# Side-chain replacements in a minibinder against a DUF1801 protein

The target was a DUF1801 domain-containing protein from the Bacteroidota/Chlorobiota group.

Target sequence: MNYSKAVSDYINFAPSDQFEILETLRKLIHTNVKNVSEAIKWNMPVFSNPKNFCYLQSTKNHVTLGFYNPERINDSANLLEGTGKVMKHVKIKSKDEINTELFSKWLKIVSS

Starting binder sequence: DDDEDELVERILDDADDVLERLARLAEENGMLDVDEEELDEEGKELWAWLTDQLAEHLIDRGMVSYEDAERFAQRALRAFFPRVRAR

Computed backbone of the complex, before any changes:
């Protein structure tokens, strides 16, 4: 796993109730996508291979898991939020909201 | 129309702290003076991100409908950028 210090620092300085969510999502990203590169861009973690495919954002009330190329996702349950076409996201308020199976599928689709 | 112009002005007044943060990021990345059609791939991604950030804020505050949020966010960002450039 290619963990950058900058993203590790971001996660370590996030609110304590978000640390486990961010770490779980970071691990999920690296587990489901080969040769992931990560960086801090626009004050948040962005993940690429080689193009950007997802991002994480700590906000006051939740963690955001964002996806580039969301048109490639078949979101039959209408779980994705966001008004634009370039990226869409889900909001995660606790670890039990992490849909590991679904998010793994989506990560593979947007990174391939 | 005059009603939409009034809404943009309210956004500029009421979301000025968010707009300031987003415009500073745009300034750091050289976007205050560049037309959307002239942006490279990274610039287009940043523009989309700035738009999404403001749109989400406006929706959360009940200032715009979900359907209108992207359009008003982009208008507010473009209207705000000159205020940062002028400093």
């Amino acid at each position: 796993m290619n963990y950058s210090k900058a993203v590790s620092d971001y996660i370590n300085f996030a609110p304590s109730d978000q640390f486990e969510i961010l770490e779980t999502l970071r691990k999920l990203i690296h587990t489901n996508v080969k040769n992931v590169s990560e960086a801090i861009k626009w004050n948040m973690p962005v993940f690429s291979n080689p193009k950007n495919f997802c991002y994480l954002q700590s906000t006051k009330n939740h963690v955001t898991l964002g996806f580039y190329n969301p048109e490639r996702i078949n979101d039959s349950a209408n779980l994705l939020e966001g008004t634009g076409k370039v990226m869409k996201h889900v909001k995660i308020k606790s670890k039990d909201e992490i849909n590991t199976e679904l998010f793994s599928k989506w990560l593979k689709i947007v990174s391939s | 129309d005059d009603d939409e112009d009034e809404l943009v002005e309210r956004i500029l007044d009421d979301a000025d702290d968010v707009l300031e943060r987003l415009a500073r990021l745009a300034e750091e990345n050289g976007m205050l003076d560049v037309d959307e059609e002239e942006l490279d791939e990274e610039g287009k991604e940043l523009w989309a991100w700035l738009t999404d950030q403001l749109a989400e804020h406006l929706i959360d505050r009940g200032m715009v409908s979900y359907e209108d949020a992207e359009r008003f966010a982009q208008r507010a960002l473009r209207a705000f950028f000159p205020r940062v450039r002028a400093r």

All structures and binding effects below were computed with a model rather than measured.

## Step 1: W49L/E56S/D60E

In the binder's second helix, W49 packed against target W42, M44 and M87, E56 formed a salt bridge with target K91 near the like-charged E81, and D60 grazed K91. Replacing all three left predicted binding essentially unchanged, so the starting design remained the parent sequence. L49 kept the hydrophobic contacts and added target Y55, S56 hydrogen-bonded to target H89 and K91, and E60 took over the salt bridge. Opposing effects may have cancelled.

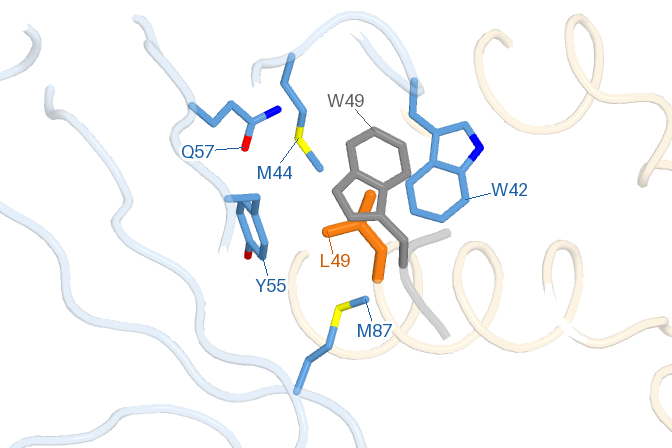
W49L beside target W42, M44, Y55 and M87, with the old side chain in gray, the new one in orange and target residues in blue. Only one of the repeated predictions is pictured each time, with dashes for its possible hydrogen bonds; the description keeps to bonds found in a majority of the models.

## Step 2: L25I

Binder L25, in the first helix, rested against target W42. Isoleucine brought a predicted gain and was carried forward. It reached target N43 as well as W42, suggesting that branching closer to the backbone suited this loop's shape.

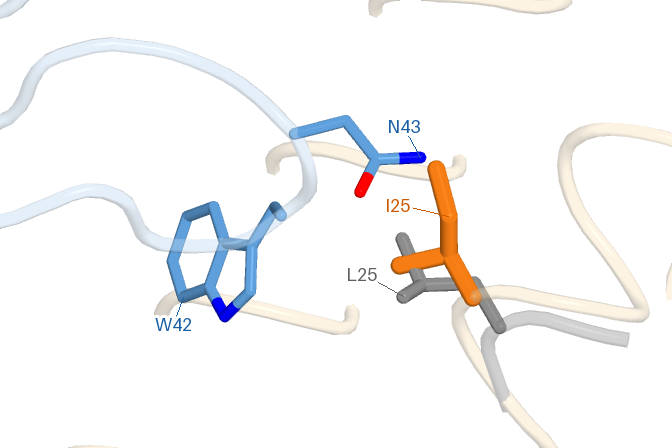
L25I with target W42 and N43.

## Step 3: E45Y

Binder E45, in the second helix, lay against target W42 and Y68 and hydrogen-bonded to target N52. The replacement gave a predicted gain and joined the parent sequence. Y45 packed against target W42, Y68, N69, V86 and M87, with a hydrogen bond to N69, while binder D52 gained hydrogen bonds to target T83. An aromatic ring with a polar tip probably suited this largely hydrophobic patch better than a carboxylate.

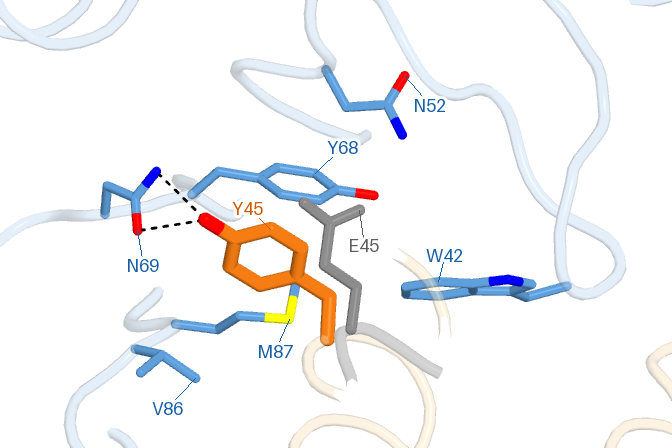
E45Y among target W42, N52, Y68, N69, V86 and M87.

## Step 4: E41G/D52N/E56A/Y66R

Binder E41 skimmed target K51, D52 hydrogen-bonded to target T83, E56 bonded to target H89 and K91, and Y66 bonded to the backbone of target G82. A large predicted loss followed, and the variant was dropped. N52 still held T83, but G41, A56 and R66 had no lasting target contacts. Lost polar bonds and a helix loosened by glycine could both have contributed.

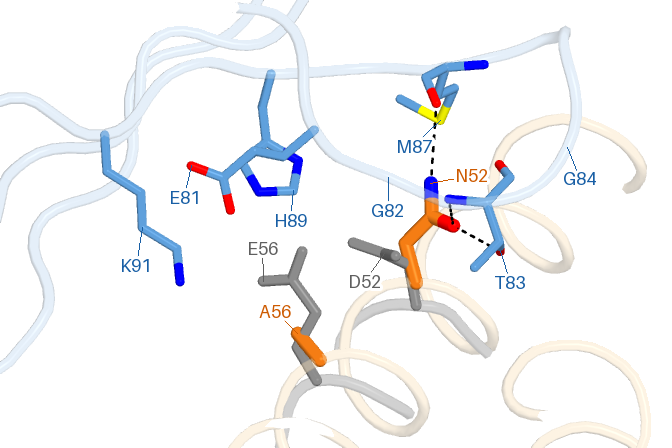
D52N and E56A near target G82, T83, H89 and K91.

## Step 5: A86G

Binder A86, near the end of the third helix, had no stable contact with the target. Predicted binding hardly moved, and the parent sequence stayed. Glycine made no contact either, consistent with a position outside the interface.

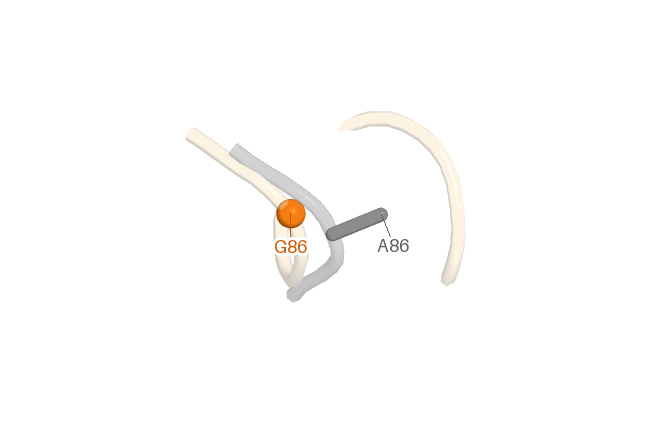
A86G, with no target residue close enough to draw.

## Step 6: E56L

Binder E56 sat near target E81, hydrogen-bonding to H89 and pairing with K91. Leucine produced a predicted loss and was discarded. It packed on target T83 but made neither polar interaction. Those bonds were apparently worth more than relief from the nearby negative charge.

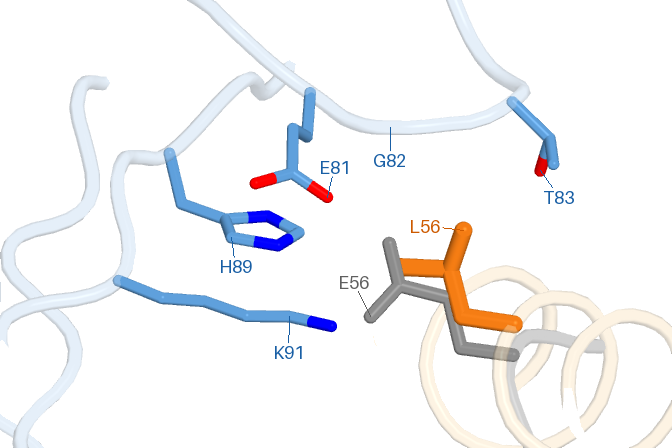
E56L with target E81, T83, H89 and K91.

## Step 7: I25V/E28P/Y45R/L46R

Binder I25, Y45 and L46 all packed on target W42, Y45 also covered the target's Y68 patch, and E28 brushed target N43. The result was a large predicted loss, and the parent sequence was retained. The variant could not be placed reliably, so its contacts were unknown. Arginines in a hydrophobic region and proline within the first helix were both plausible causes.

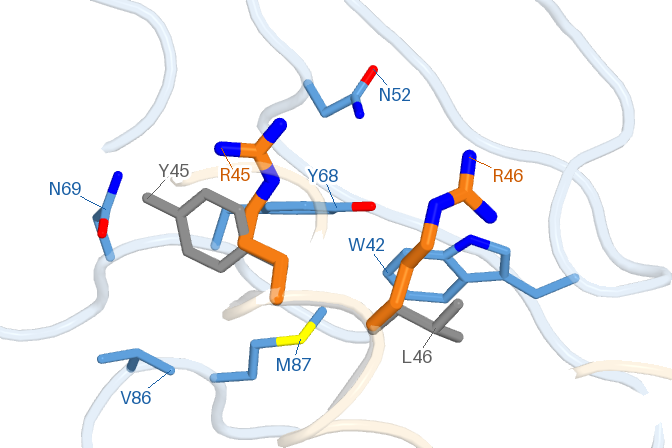
Y45R and L46R laid onto the earlier design's pose, near target W42, Y68 and M87.

## Step 8: E41R

Binder E41, in the second helix, made only glancing contact with target K51. Arginine was set aside after a predicted loss. It lay against K51, bringing positive charges together, so repulsion was the likely reason.

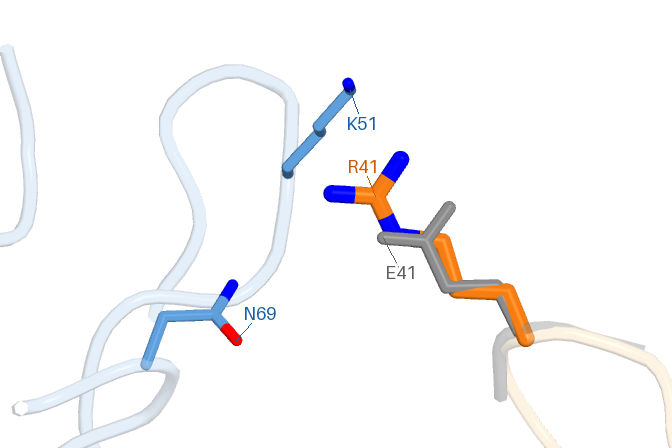
E41R near target K51 and N69.

## Step 9: E41I

The same binder glutamate, at the fringe of target K51, became isoleucine. This made no appreciable difference to predicted binding and was not kept. I41 had no persistent target contact. The position apparently did not need an acid, which pointed to arginine's charge as the problem in step 8.

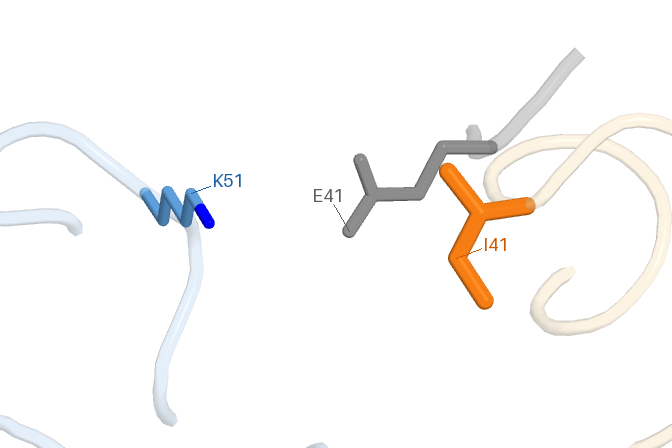
E41I near target K51.

## Step 10: Y45F

Binder Y45 covered the patch around target Y68 and M87 and hydrogen-bonded to target N69. Removing its hydroxyl caused a predicted loss, so tyrosine stayed. F45 still touched target W42, Y68 and M87, but left N69 and V86 for V46, N52 and Y55. The hydroxyl probably helped hold the ring in position as well as supplying a bond.

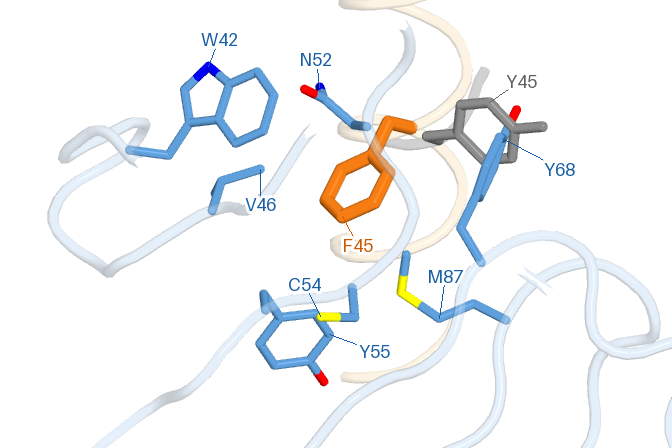
Y45F among target W42, V46, N52, Y55, Y68 and M87.

## Step 11: E41Y/L46Q/A55D/E70R

Binder E41 lay at the edge of target K51, L46 packed on target W42, A55 rested on target T83, and E70, in the third helix, grazed T83 and G84. Together the replacements gave a large predicted loss and were rejected. Y41 hydrogen-bonded to target N69, D55 bonded to T83, and R70 packed on T83 and G84. However, binder D52 lost its bond to the T83 backbone, and Q46 put a polar group against W42. The new contacts may have displaced better ones.

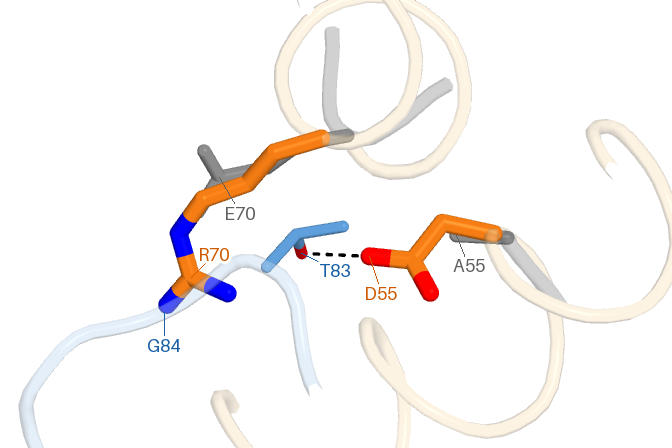
E70R and A55D with target T83 and G84.

## Step 12: D3E/V18L/N29E/E56D

In the binder's first helix, D3 and V18 made no regular target contact and N29 only brushed target W42, while E56 bonded to target H89 and K91. This set yielded a predicted gain and became the parent sequence. E29 packed on W42, and the shorter D56 kept both polar interactions while also packing against K91. Binder D60 formed a salt bridge to K91 too. E3 and L18 stayed off the target. A closer fit at W42 or K91 could explain the gain, but no replacement was tested alone.

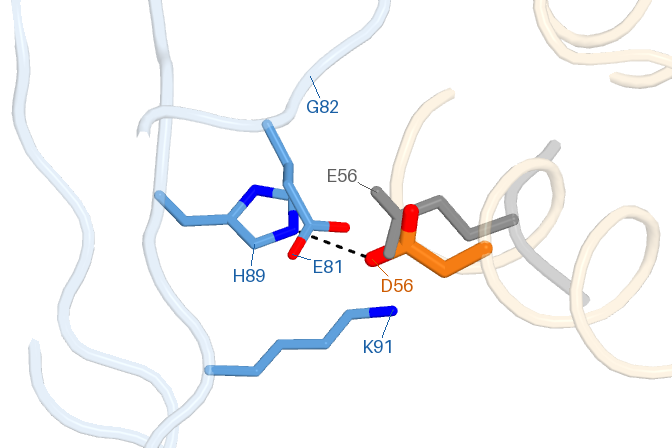
E56D with target E81, G82, H89 and K91.

## Step 13: E4D

Binder E4, early in the first helix, lay away from the target. Shortening it was neutral for predicted binding, and the parent sequence stood. D4 made no contact either. The salt bridge from binder D60 to target K91 disappeared, suggesting that it contributed little.

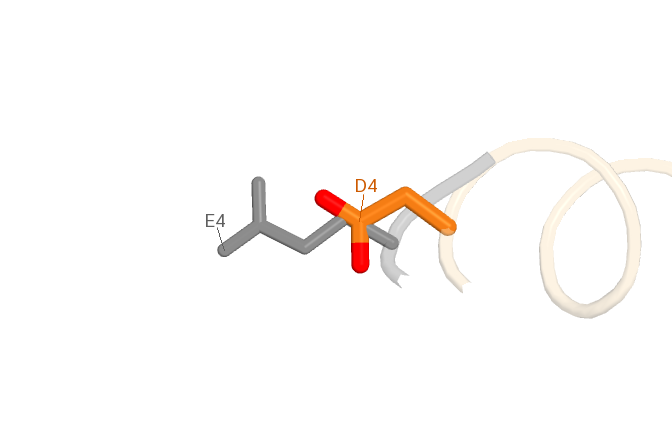
E4D, with no target residue within drawing range.

## Step 14: D1S/E4D/P82R

Binder D1 at the N-terminus, E4 in the first helix and P82 in the third all lacked stable target contacts. A predicted gain resulted, and all three replacements were kept. The new residues did not engage the target either, and the D60 salt bridge was again absent, so contacts did not explain the result. Removing proline might have steadied the third helix, but that was not tested separately.

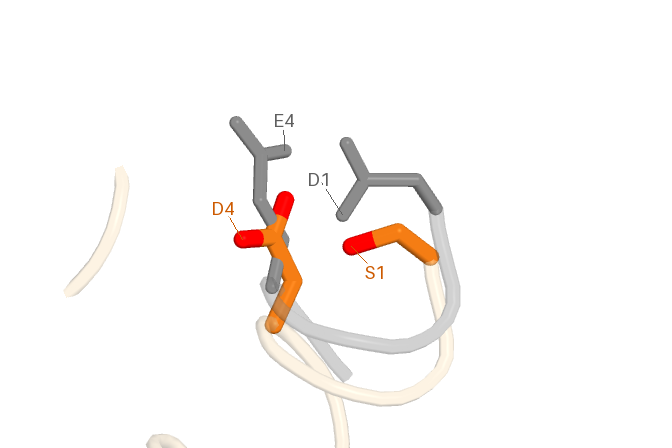
D1S and E4D, with no target residue near enough to show.

## Step 15: I25F

Binder I25 packed against target W42 and N43. With phenylalanine came a large predicted loss, so isoleucine remained. F25 touched the same residues, but binder E29 lost its packing on W42. The ring was probably too bulky for this spot, even though it still made contact.

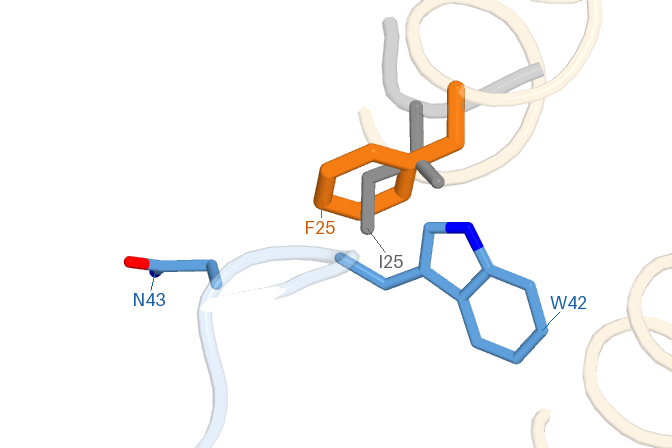
I25F against target W42 and N43.

## Step 16: Q53S

Binder Q53, in the second helix, hydrogen-bonded to target Q57. Serine led to a predicted loss and was not adopted. It made no lasting target contact, presumably because it was polar but too short to reach Q57.

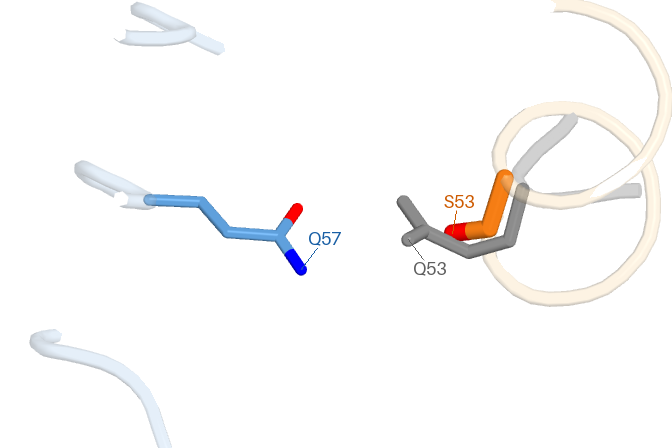
Q53S near target Q57.

## Step 17: E42D/D52M/D56E/E70R

Binder E42 formed a salt bridge with target K41, D52 hydrogen-bonded to target T83, D56 engaged target H89 and K91, and E70 packed on T83. The combination showed a predicted loss, leaving the parent sequence in place. D42 no longer reached K41, and M52 only packed on H89. E56 kept its polar bonds, and R70 bonded to the T83 backbone. The interactions lost at binder positions 42 and 52 were likely contributors, though neither was isolated.

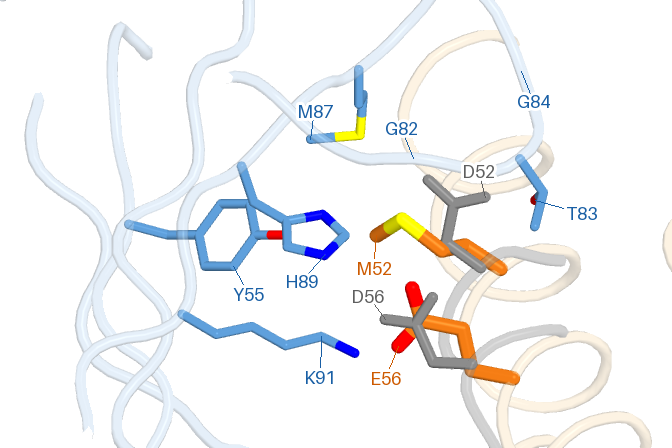
D52M and D56E near target G82, T83, H89 and K91.

## Step 18: L46A/D56P/D60V

Along the binder's second helix, L46 packed on target W42, D56 bonded to target H89 and K91, and D60 just grazed K91. This variant was dropped after a large predicted loss. A46 still touched W42 with a much smaller side chain, while P56 and V60 made no sustained contact. Proline both removed the polar interactions and may have distorted the main binding helix.

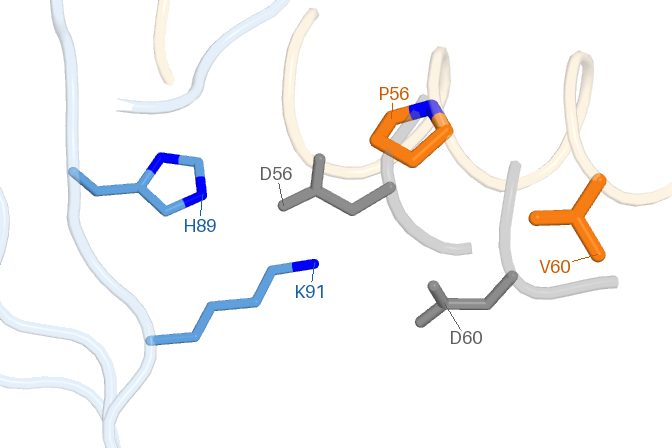
D56P and D60V near target H89 and K91.

## What the predictions favor for this target

The best design came from step 14 and carried D1S/D3E/E4D/V18L/L25I/N29E/E45Y/E56D/P82R. It showed a large predicted gain over the start, with a confidently modelled interface.

Final binder sequence: SDEDDELVERILDDADDLLERLARIAEEEGMLDVDEEELDEEGKYLWAWLTDQLADHLIDRGMVSYEDAERFAQRALRAFFRRVRAR

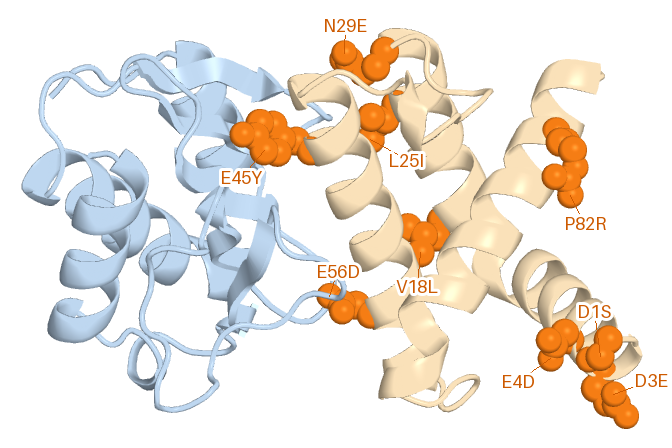
The final complex, with the target in pale blue, the binder in pale orange and side chains that differ from the start as orange spheres.

The predictions favored hydrophobic packing around target W42, supplied by binder I25, L46 and W49, with E29 alongside. Position 25 did best with isoleucine, ahead of leucine and far ahead of phenylalanine. Position 45 favored tyrosine, whose ring covered target Y68, V86 and M87 while its hydroxyl could bond to N69.

Beside this core, the predictions favored polar side chains able to reach their partners: glutamine at binder position 53 for target Q57, and an acid at 56 for target H89 and K91. Binder E42 paired with target K41 and D52 bonded to target T83, although their value was only tested in combinations.

The replacements to avoid, on these predictions, were a bulky ring at binder position 25, arginine at 41 beside target K51, phenylalanine at 45, serine at 53 and leucine at 56. Evidence from combined replacements also argued, less directly, against introducing helix prolines or making L46 small or polar.